Substitutions in a nanobody against an Immunity protein 40 domain-containing protein

The target is an Immunity protein 40 domain-containing protein from Bacteroidales.

Target sequence: MKKYYSLMELGIDAYAFPKQQALIIISKLKEKYVPILGGDVYCLNNRLITDSYDSWYCNLEAGETQQHFVERSCLVAKKYIENYPENDIVKKLFSIVTETDIFKYIE

Starting nanobody, numbered sequentially rather than by an antibody scheme: EVQLVESGGGVVQPGGSLRLSCAASGFSIKRALLSWVRQAPGKGPEWVSYIDHDESEKRYADSVKGRFTISRDNSKNTLYLQMNSLRPEDTALYYCAKPRVSGGVLVFNLSSQGTLVTVSS

Nothing here has been tested at the bench, and all structures and effects on binding are computed predictions.

1. The first design carries Glu57Asp. In the starting binder, Glu57 only grazes target Tyr57, Cys58 and Asn59. The change probably improves binding, and this design becomes the incumbent. Asp57 retains a marginal contact with target Asn59, while binder Lys98 loses its hydrogen bond to the backbone of target Tyr53. The side chain is shorter but keeps its charge, and the contacts do not explain the gain.

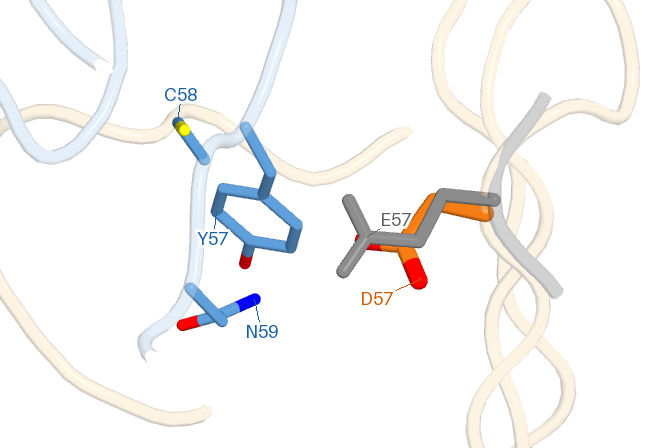
Glu57Asp, with the old side chain in gray, the new one in orange, and target Tyr57, Cys58 and Asn59 in blue. These views use one predicted model apiece and draw its polar contacts as dashes; a bond that most other predictions lack is treated as absent in the text.

2. Asp57Arg and Val101His are made together. Binder Asp57 lightly touches target Asn59, whereas Val101 lies against target Gly38, Gly39, Asp40, Tyr57 and Val97 and hydrogen-bonds through its backbone to Asp40. In this variant, predicted recognition of the target is far poorer than in the incumbent, which is retained. The binder can no longer be placed reliably, so its new contacts are unknown. Histidine may be too large for the valine site, but the effects of the two changes cannot be separated.

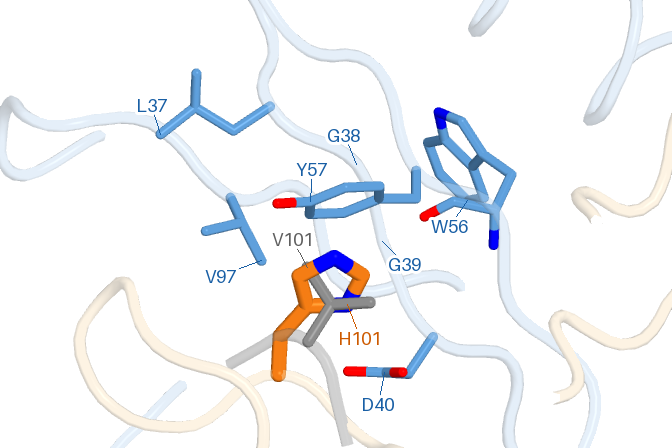
Val101His, shown with target Leu37 to Asp40, Trp56, Tyr57 and Val97.

3. Arg100Met alters a binder residue that rests on target Ile12. With methionine swapped in, the nanobody ends up a stronger predicted binder, and the change is kept. Met100 also rests on Ile12. Elsewhere, binder Ser102 gains a hydrogen bond to target Ser95, and binder Arg59 comes near the like charge of target Arg72. An uncharged, hydrophobic side chain plausibly makes a better neighbor for isoleucine than arginine does.

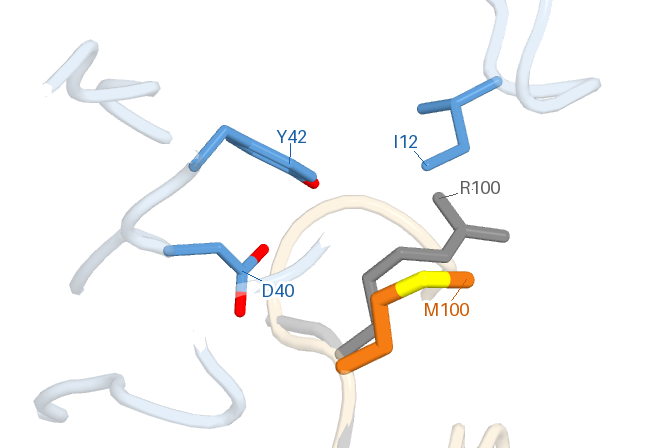
Arg100Met, shown with target Ile12, Asp40 and Tyr42.

4. Val105Leu lengthens a binder side chain that has no persistent contact with the target. The computed binding call is a gain, and the design becomes the incumbent. Leu105 reaches target Tyr57. In addition, binder Arg31 forms a main-chain hydrogen bond with the backbone of target Ser55, and binder Arg59 is no longer close to target Arg72. The extra reach of leucine probably lets it cover aromatic surface that valine cannot.

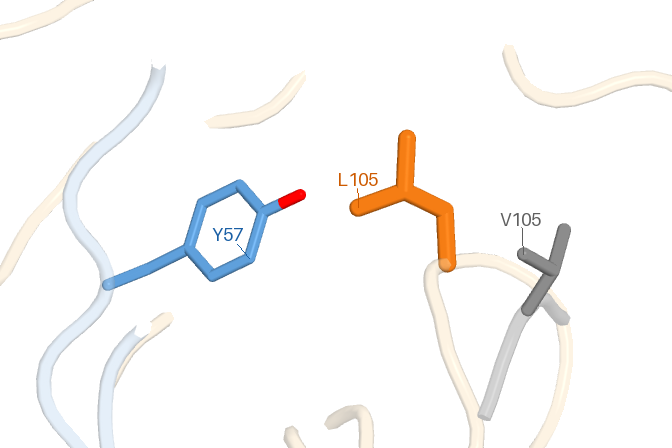
Val105Leu beside target Tyr57, with the old binder laid onto the new pose.

5. Here Leu105Ile is examined, at the binder position that now touches target Tyr57. Modelled binding is diminished by it, and leucine stays. Ile105 makes no lasting target contact, and binder Arg31 loses its packing against target Tyr80. Isoleucine has the same composition as leucine but, like valine, branches next to the backbone. Shape therefore seems to matter here beyond hydrophobicity alone.

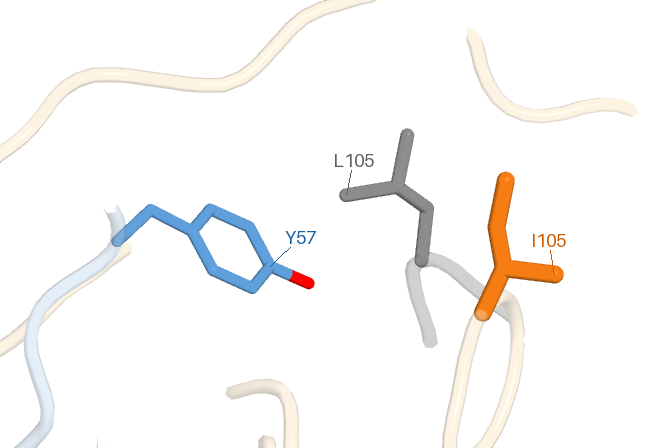
Leu105Ile beside target Tyr57.

6. This design combines Arg59Lys with Leu105Ile. Binder Arg59 lies against target Asn59 and hydrogen-bonds to the backbone of that residue and of Leu60, while binder Leu105 touches target Tyr57. The pair probably impairs binding and is not kept. Lys59 trades the backbone bonds for a salt bridge with target Glu61, an acid that is now also close to binder Asp57. Ile105 again loses touch with the target, and binder Arg31 gives up its backbone bond with target Ser55 and its packing against Tyr80. Because Leu105Ile is unfavorable alone, the contribution of lysine is unclear.

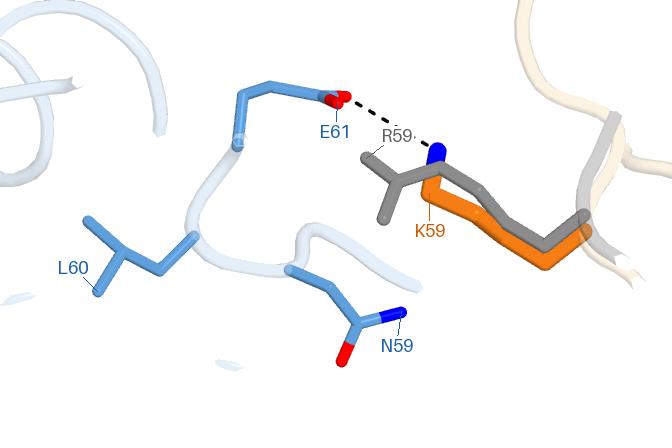
Arg59Lys, shown with target Asn59, Leu60 and Glu61.

7. Val101Met replaces the binder valine seated against target Gly38, Gly39, Asp40, Tyr57 and Val97. In this variant, recognition of the target is predicted to be far poorer than in the incumbent, and valine is retained. Met101 keeps the backbone bond to target Asp40 but no longer touches Gly38 or Val97, and binder Leu33 loses its packing against target Ser55. The glycines, which have no side chains, probably form the floor of a shallow site that fits a compact residue better than a long, flexible one.

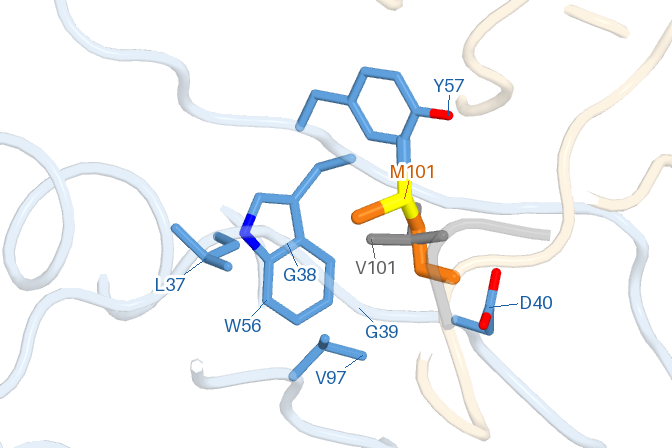
Val101Met, shown with target Leu37 to Asp40, Trp56, Tyr57 and Val97.

8. Leu33Pro and Asp52Asn are introduced together. Binder Leu33 contacts target Ser55 and Tyr57 and shares a main-chain hydrogen bond with Ser55, while binder Asp52 has no stable partner on the target. With both swapped in, the nanobody is expected to bind more strongly, and both are carried forward. Pro33 keeps the packing but, lacking an amide hydrogen, not the bond. Asn52 hydrogen-bonds to the backbone of target Tyr57. Binder Asp57 gains a bond to target Asn59 and binder Pro99 meets target Tyr57, while binder Arg59 and Leu105 lose their respective packing against those residues. A neutral amide may suit the target strand better than a carboxylate, and proline may stiffen the binder, but neither change is tested alone.

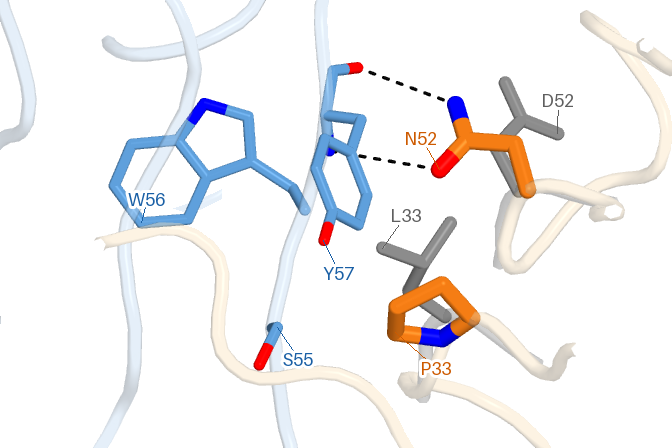
Leu33Pro and Asp52Asn, shown with target Ser55, Trp56 and Tyr57.

9. Arg59Thr shortens the binder residue that hydrogen-bonds to the backbone of target Leu60. The predicted binding call is a loss, so the incumbent stands. Thr59 makes no consistent contact with the target. Threonine can donate a hydrogen bond, but it is probably too short to span the gap that arginine crosses.

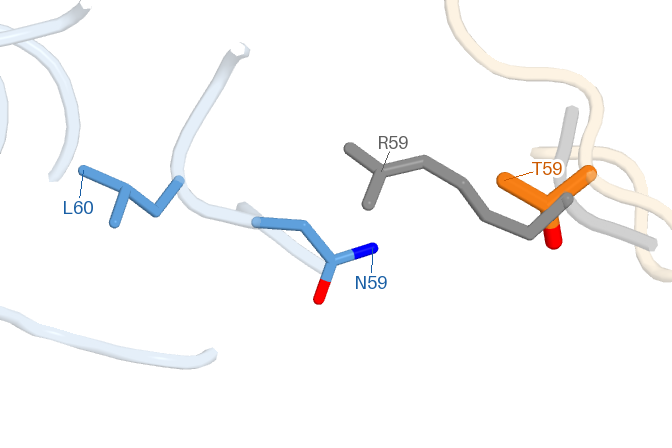
Arg59Thr, shown with target Asn59 and Leu60.

10. Here Arg59His is examined, again replacing the arginine bonded to the backbone of target Leu60. Predicted binding is greatly diminished by it, and arginine stays. His59 only brushes target Asn59 and makes no bond to Leu60. This is consistent with a need for a long hydrogen-bond donor, although the contacts do not show why histidine costs more than threonine.

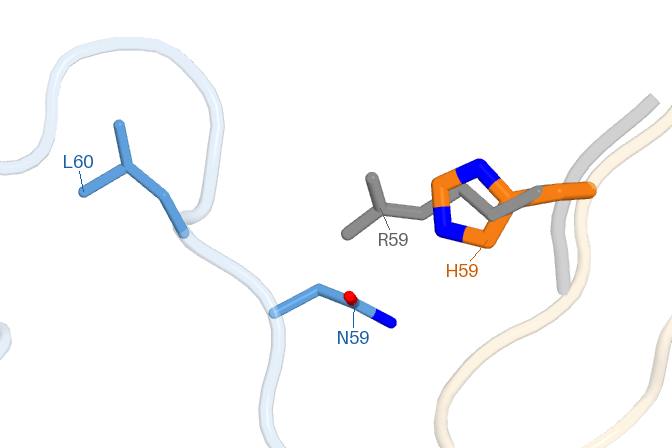
Arg59His, shown with target Asn59 and Leu60.

11. Val101Lys changes the binder residue that contacts target Gly38 to Asp40, Tyr57 and Val97. It probably impairs binding severely and is not adopted. Lys101 keeps the backbone bond to target Asp40 and extends to Leu37, but it no longer packs against Asp40 and forms no salt bridge with it. The likely cost is that of fitting a long, charged side chain into a site suited to a small nonpolar one.

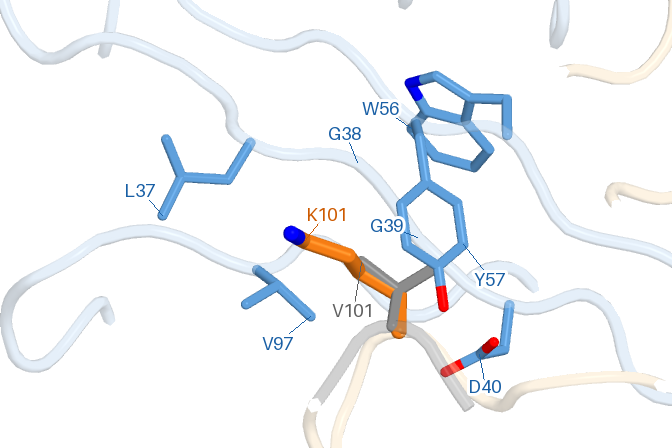
Val101Lys, shown with target Leu37 to Asp40, Trp56, Tyr57 and Val97.

12. Leu110Phe places an aromatic ring where binder Leu110 leans on target Tyr53. In this variant, modelled recognition of the target is far poorer than in the incumbent, and leucine is retained. Phe110 still contacts Tyr53, and binder Arg59 regains packing against target Asn59, so the contacts do not account for the loss. One possibility is that the rigid ring fits poorly among binder Val2, Phe27, Lys98 and Asn109, which gather around the same tyrosine.

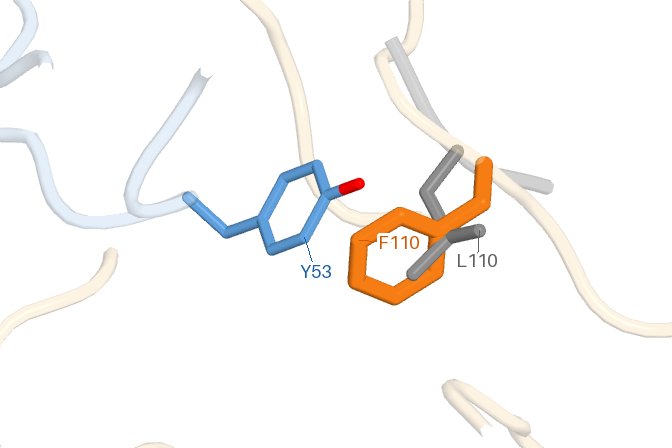
Leu110Phe beside target Tyr53.

13. Pro33Asp replaces the binder proline that sits against target Ser55 and Tyr57. With aspartate swapped in, the nanobody ends up a much weaker predicted binder, and proline stays. Asp33 contacts target Trp56 and Tyr57 and hydrogen-bonds to the Tyr57 backbone, while binder Asn52 loses its own bond to that backbone. The new bond thus appears only to displace an existing one, probably at the added price of partly burying a charge.

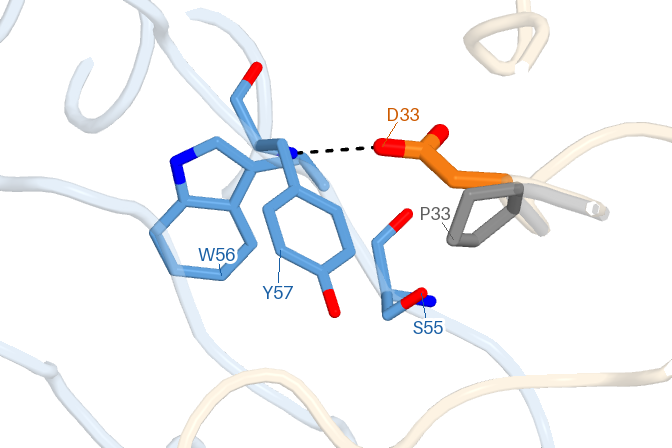
Pro33Asp, shown with target Ser55, Trp56 and Tyr57.

14. This design pairs Arg31Tyr with Met100Lys. Binder Arg31 lies along target Asp54, Tyr80, Tyr84 and Pro85, with its backbone bonded to Ser55 and Tyr80. Binder Met100 touches target Ile12, with its backbone bonded to target Tyr57. The computed binding call is a large loss, and neither change is kept. Tyr31 reproduces the contacts of arginine. Lys100 keeps the backbone bond but leaves Ile12 for a hydrogen bond to target Tyr42 and a salt bridge with target Asp40, which binder Lys98 no longer bridges. Giving up hydrophobic contact merely to exchange salt bridges may be costly, as may removing the positive charge near target Asp54, but the two are not separated.

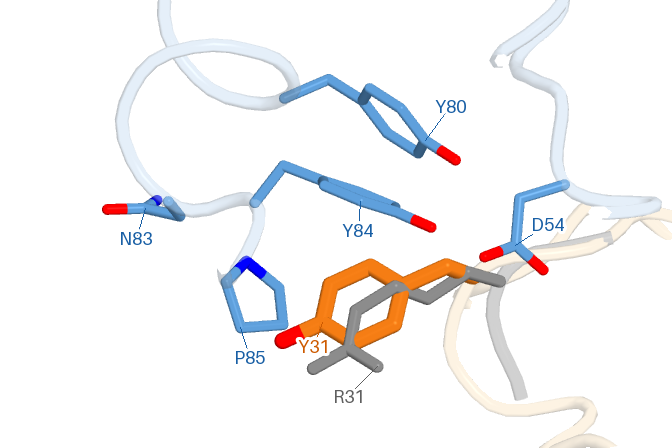
Arg31Tyr, shown with target Asp54, Tyr80, Asn83, Tyr84 and Pro85.

15. Here Arg31Trp and Arg59Tyr are examined together. Binder Arg31 contacts target Asp54, Ser55, Tyr80, Tyr84 and Pro85, and binder Arg59 bonds to the backbone of target Leu60. Predicted binding is sharply diminished, and the incumbent stands. Trp31 keeps the earlier contacts and adds target Asn83, while Tyr59 rests on target Asn59 without bonding to Leu60. Binder Asp57 loses its bond to target Asn59 and lies near the like charge of target Glu61. The lost bonds and the removal of positive charge near target acids could both contribute, so neither change can be singled out.

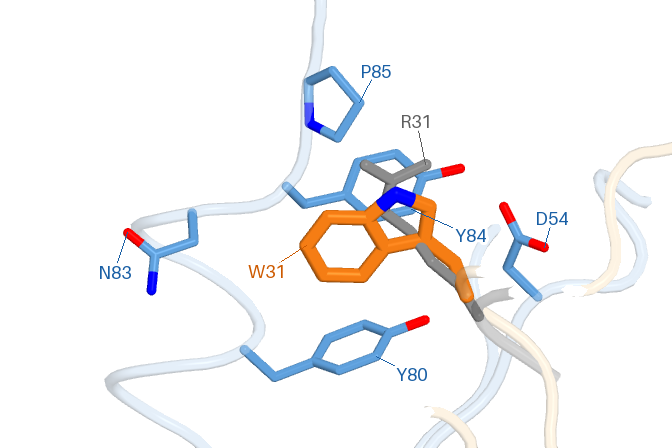
Arg31Trp, shown with target Asp54, Tyr80, Asn83, Tyr84 and Pro85.

16. His53Val replaces the binder histidine that lies against target Tyr80. The change probably impairs binding markedly and is not carried forward. Val53 makes only glancing contact with target Ser55 and Tyr80, although binder Arg59 gains packing against target Asn59. The short, branched side chain presumably cannot supply the reach and flat surface that histidine offers the tyrosine.

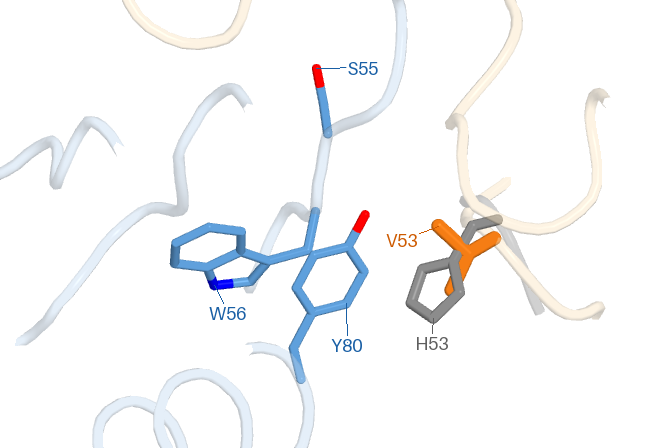
His53Val, shown with target Ser55, Trp56 and Tyr80.

17. Val101Thr exchanges a methyl group for a hydroxyl in the binder residue facing target Gly38 to Asp40, Tyr57 and Val97. In this variant, recognition of the target is computed to be far poorer than in the incumbent, and valine stays. Thr101 preserves most of the packing and adds hydrogen bonds to target Asp40 and to the backbone of Gly39 and Trp56. Since the shape hardly changes, polarity is the likely cause. The new bonds may not repay the cost of stripping water from the hydroxyl.

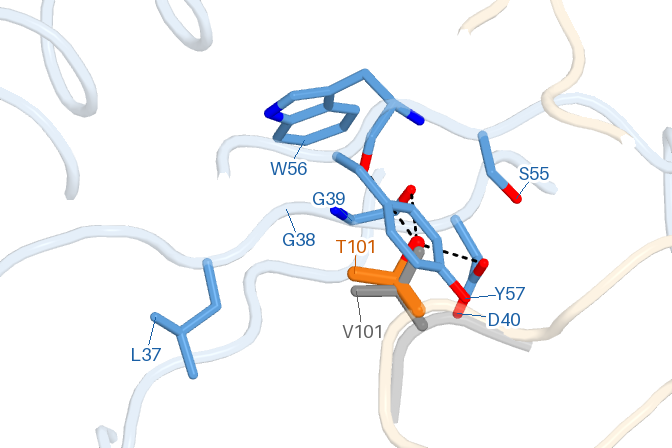
Val101Thr, shown with target Leu37 to Asp40 and Ser55 to Tyr57.

18. Ala32Ile enlarges a binder residue in faint contact with target Tyr53, Asp54 and Ser55. With isoleucine swapped in, the nanobody is expected to bind far more weakly, and alanine is retained. No dependable arrangement of the complex emerges, so new contacts cannot be assigned. Position 32 lies between binder Arg31 and Pro33, both close against the target, and added bulk may distort this segment.

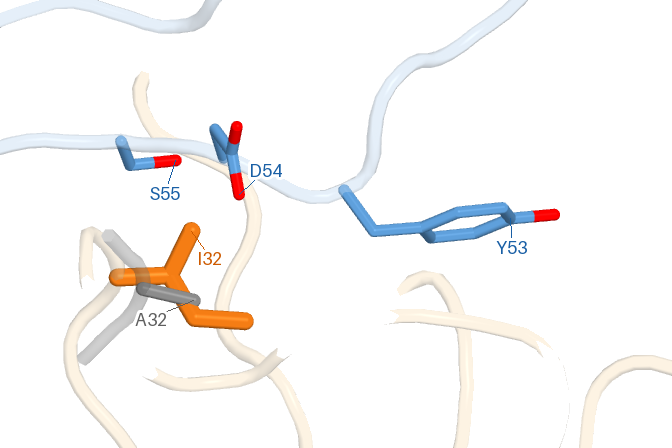
Ala32Ile with target Tyr53, Asp54 and Ser55, the variant being laid onto the earlier design's pose.

19. Tyr50Thr replaces a binder tyrosine that touches target Tyr57 and hydrogen-bonds to target Asn59. The predicted binding call is a gain, and the design becomes the incumbent. Thr50 keeps the Tyr57 contact but not the bond. Binder Asn52 now packs against target Tyr57, and the backbones of binder Asn52 and Asp57 both hydrogen-bond to it. Binder Pro99 and Val101 lose contact with that tyrosine, and binder Lys98 loses its salt bridge with target Asp40. The smaller residue probably makes room for target Tyr57 to settle against binder positions 52 and 57.

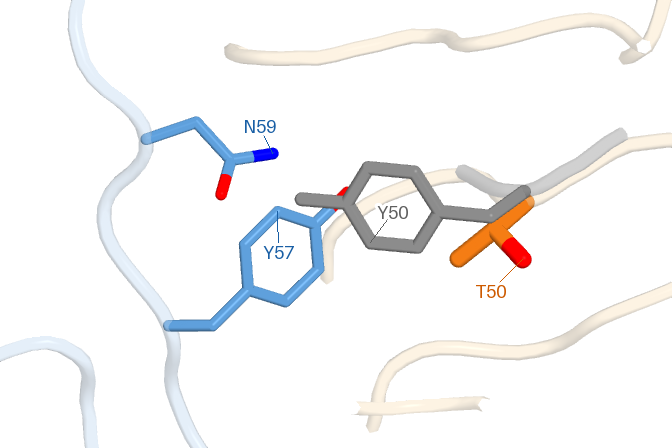
Tyr50Thr, shown with target Tyr57 and Asn59.

Design 19 is the best overall and is predicted to bind far better than the starting nanobody, with a confidently modelled interface. It carries Leu33Pro, Tyr50Thr, Asp52Asn, Glu57Asp, Arg100Met and Val105Leu.

Final sequence: EVQLVESGGGVVQPGGSLRLSCAASGFSIKRAPLSWVRQAPGKGPEWVSTINHDESDKRYADSVKGRFTISRDNSKNTLYLQMNSLRPEDTALYYCAKPMVSGGLLVFNLSSQGTLVTVSS

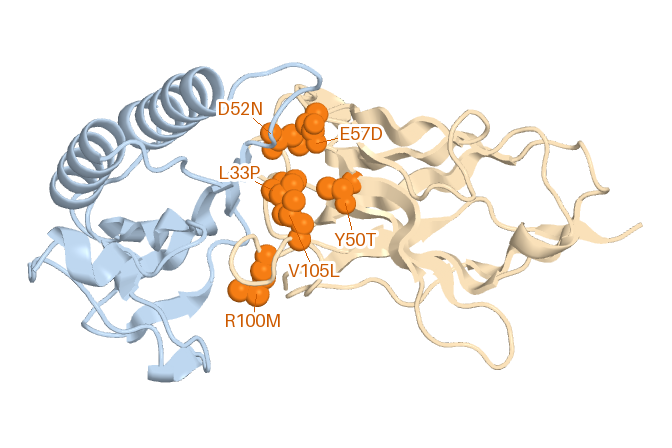
The whole final complex, with the target in pale blue, the binder in pale orange and the side chains that differ from the start as orange spheres.

The predictions favor a binder that surrounds target Tyr57 without crowding it. This means a small threonine at 50, leucine rather than a beta-branched residue at 105, aspartate rather than glutamate at 57, and Pro33 with Asn52, which are supported as a pair. Nearby, the long side chain of binder Arg59 is preferred for reaching the backbone of target Leu60.

At the target strand spanning Gly38 to Asp40, the predictions favor a compact, nonpolar valine at binder position 101. It is flanked by hydrophobic Met100 against target Ile12 and by Ser102, which bonds to target Asp40. Around target Tyr80 they favor the ring of binder His53 and a small residue at 32, alongside Arg31, whose replacements are tested only in combination. Target Tyr53 is held by binder Val2, Phe27, Lys98, Asn109 and Leu110. Of these only position 110 is varied, and leucine is preferred there to phenylalanine.

The predictions disfavor length or polarity at binder position 101, an acid at 33, added bulk at 32 or 110, and shorter side chains at 53 or 59. Extra hydrogen bonds or salt bridges do not by themselves improve predicted binding, particularly when they displace an existing bond or put a polar group in place of a nonpolar one.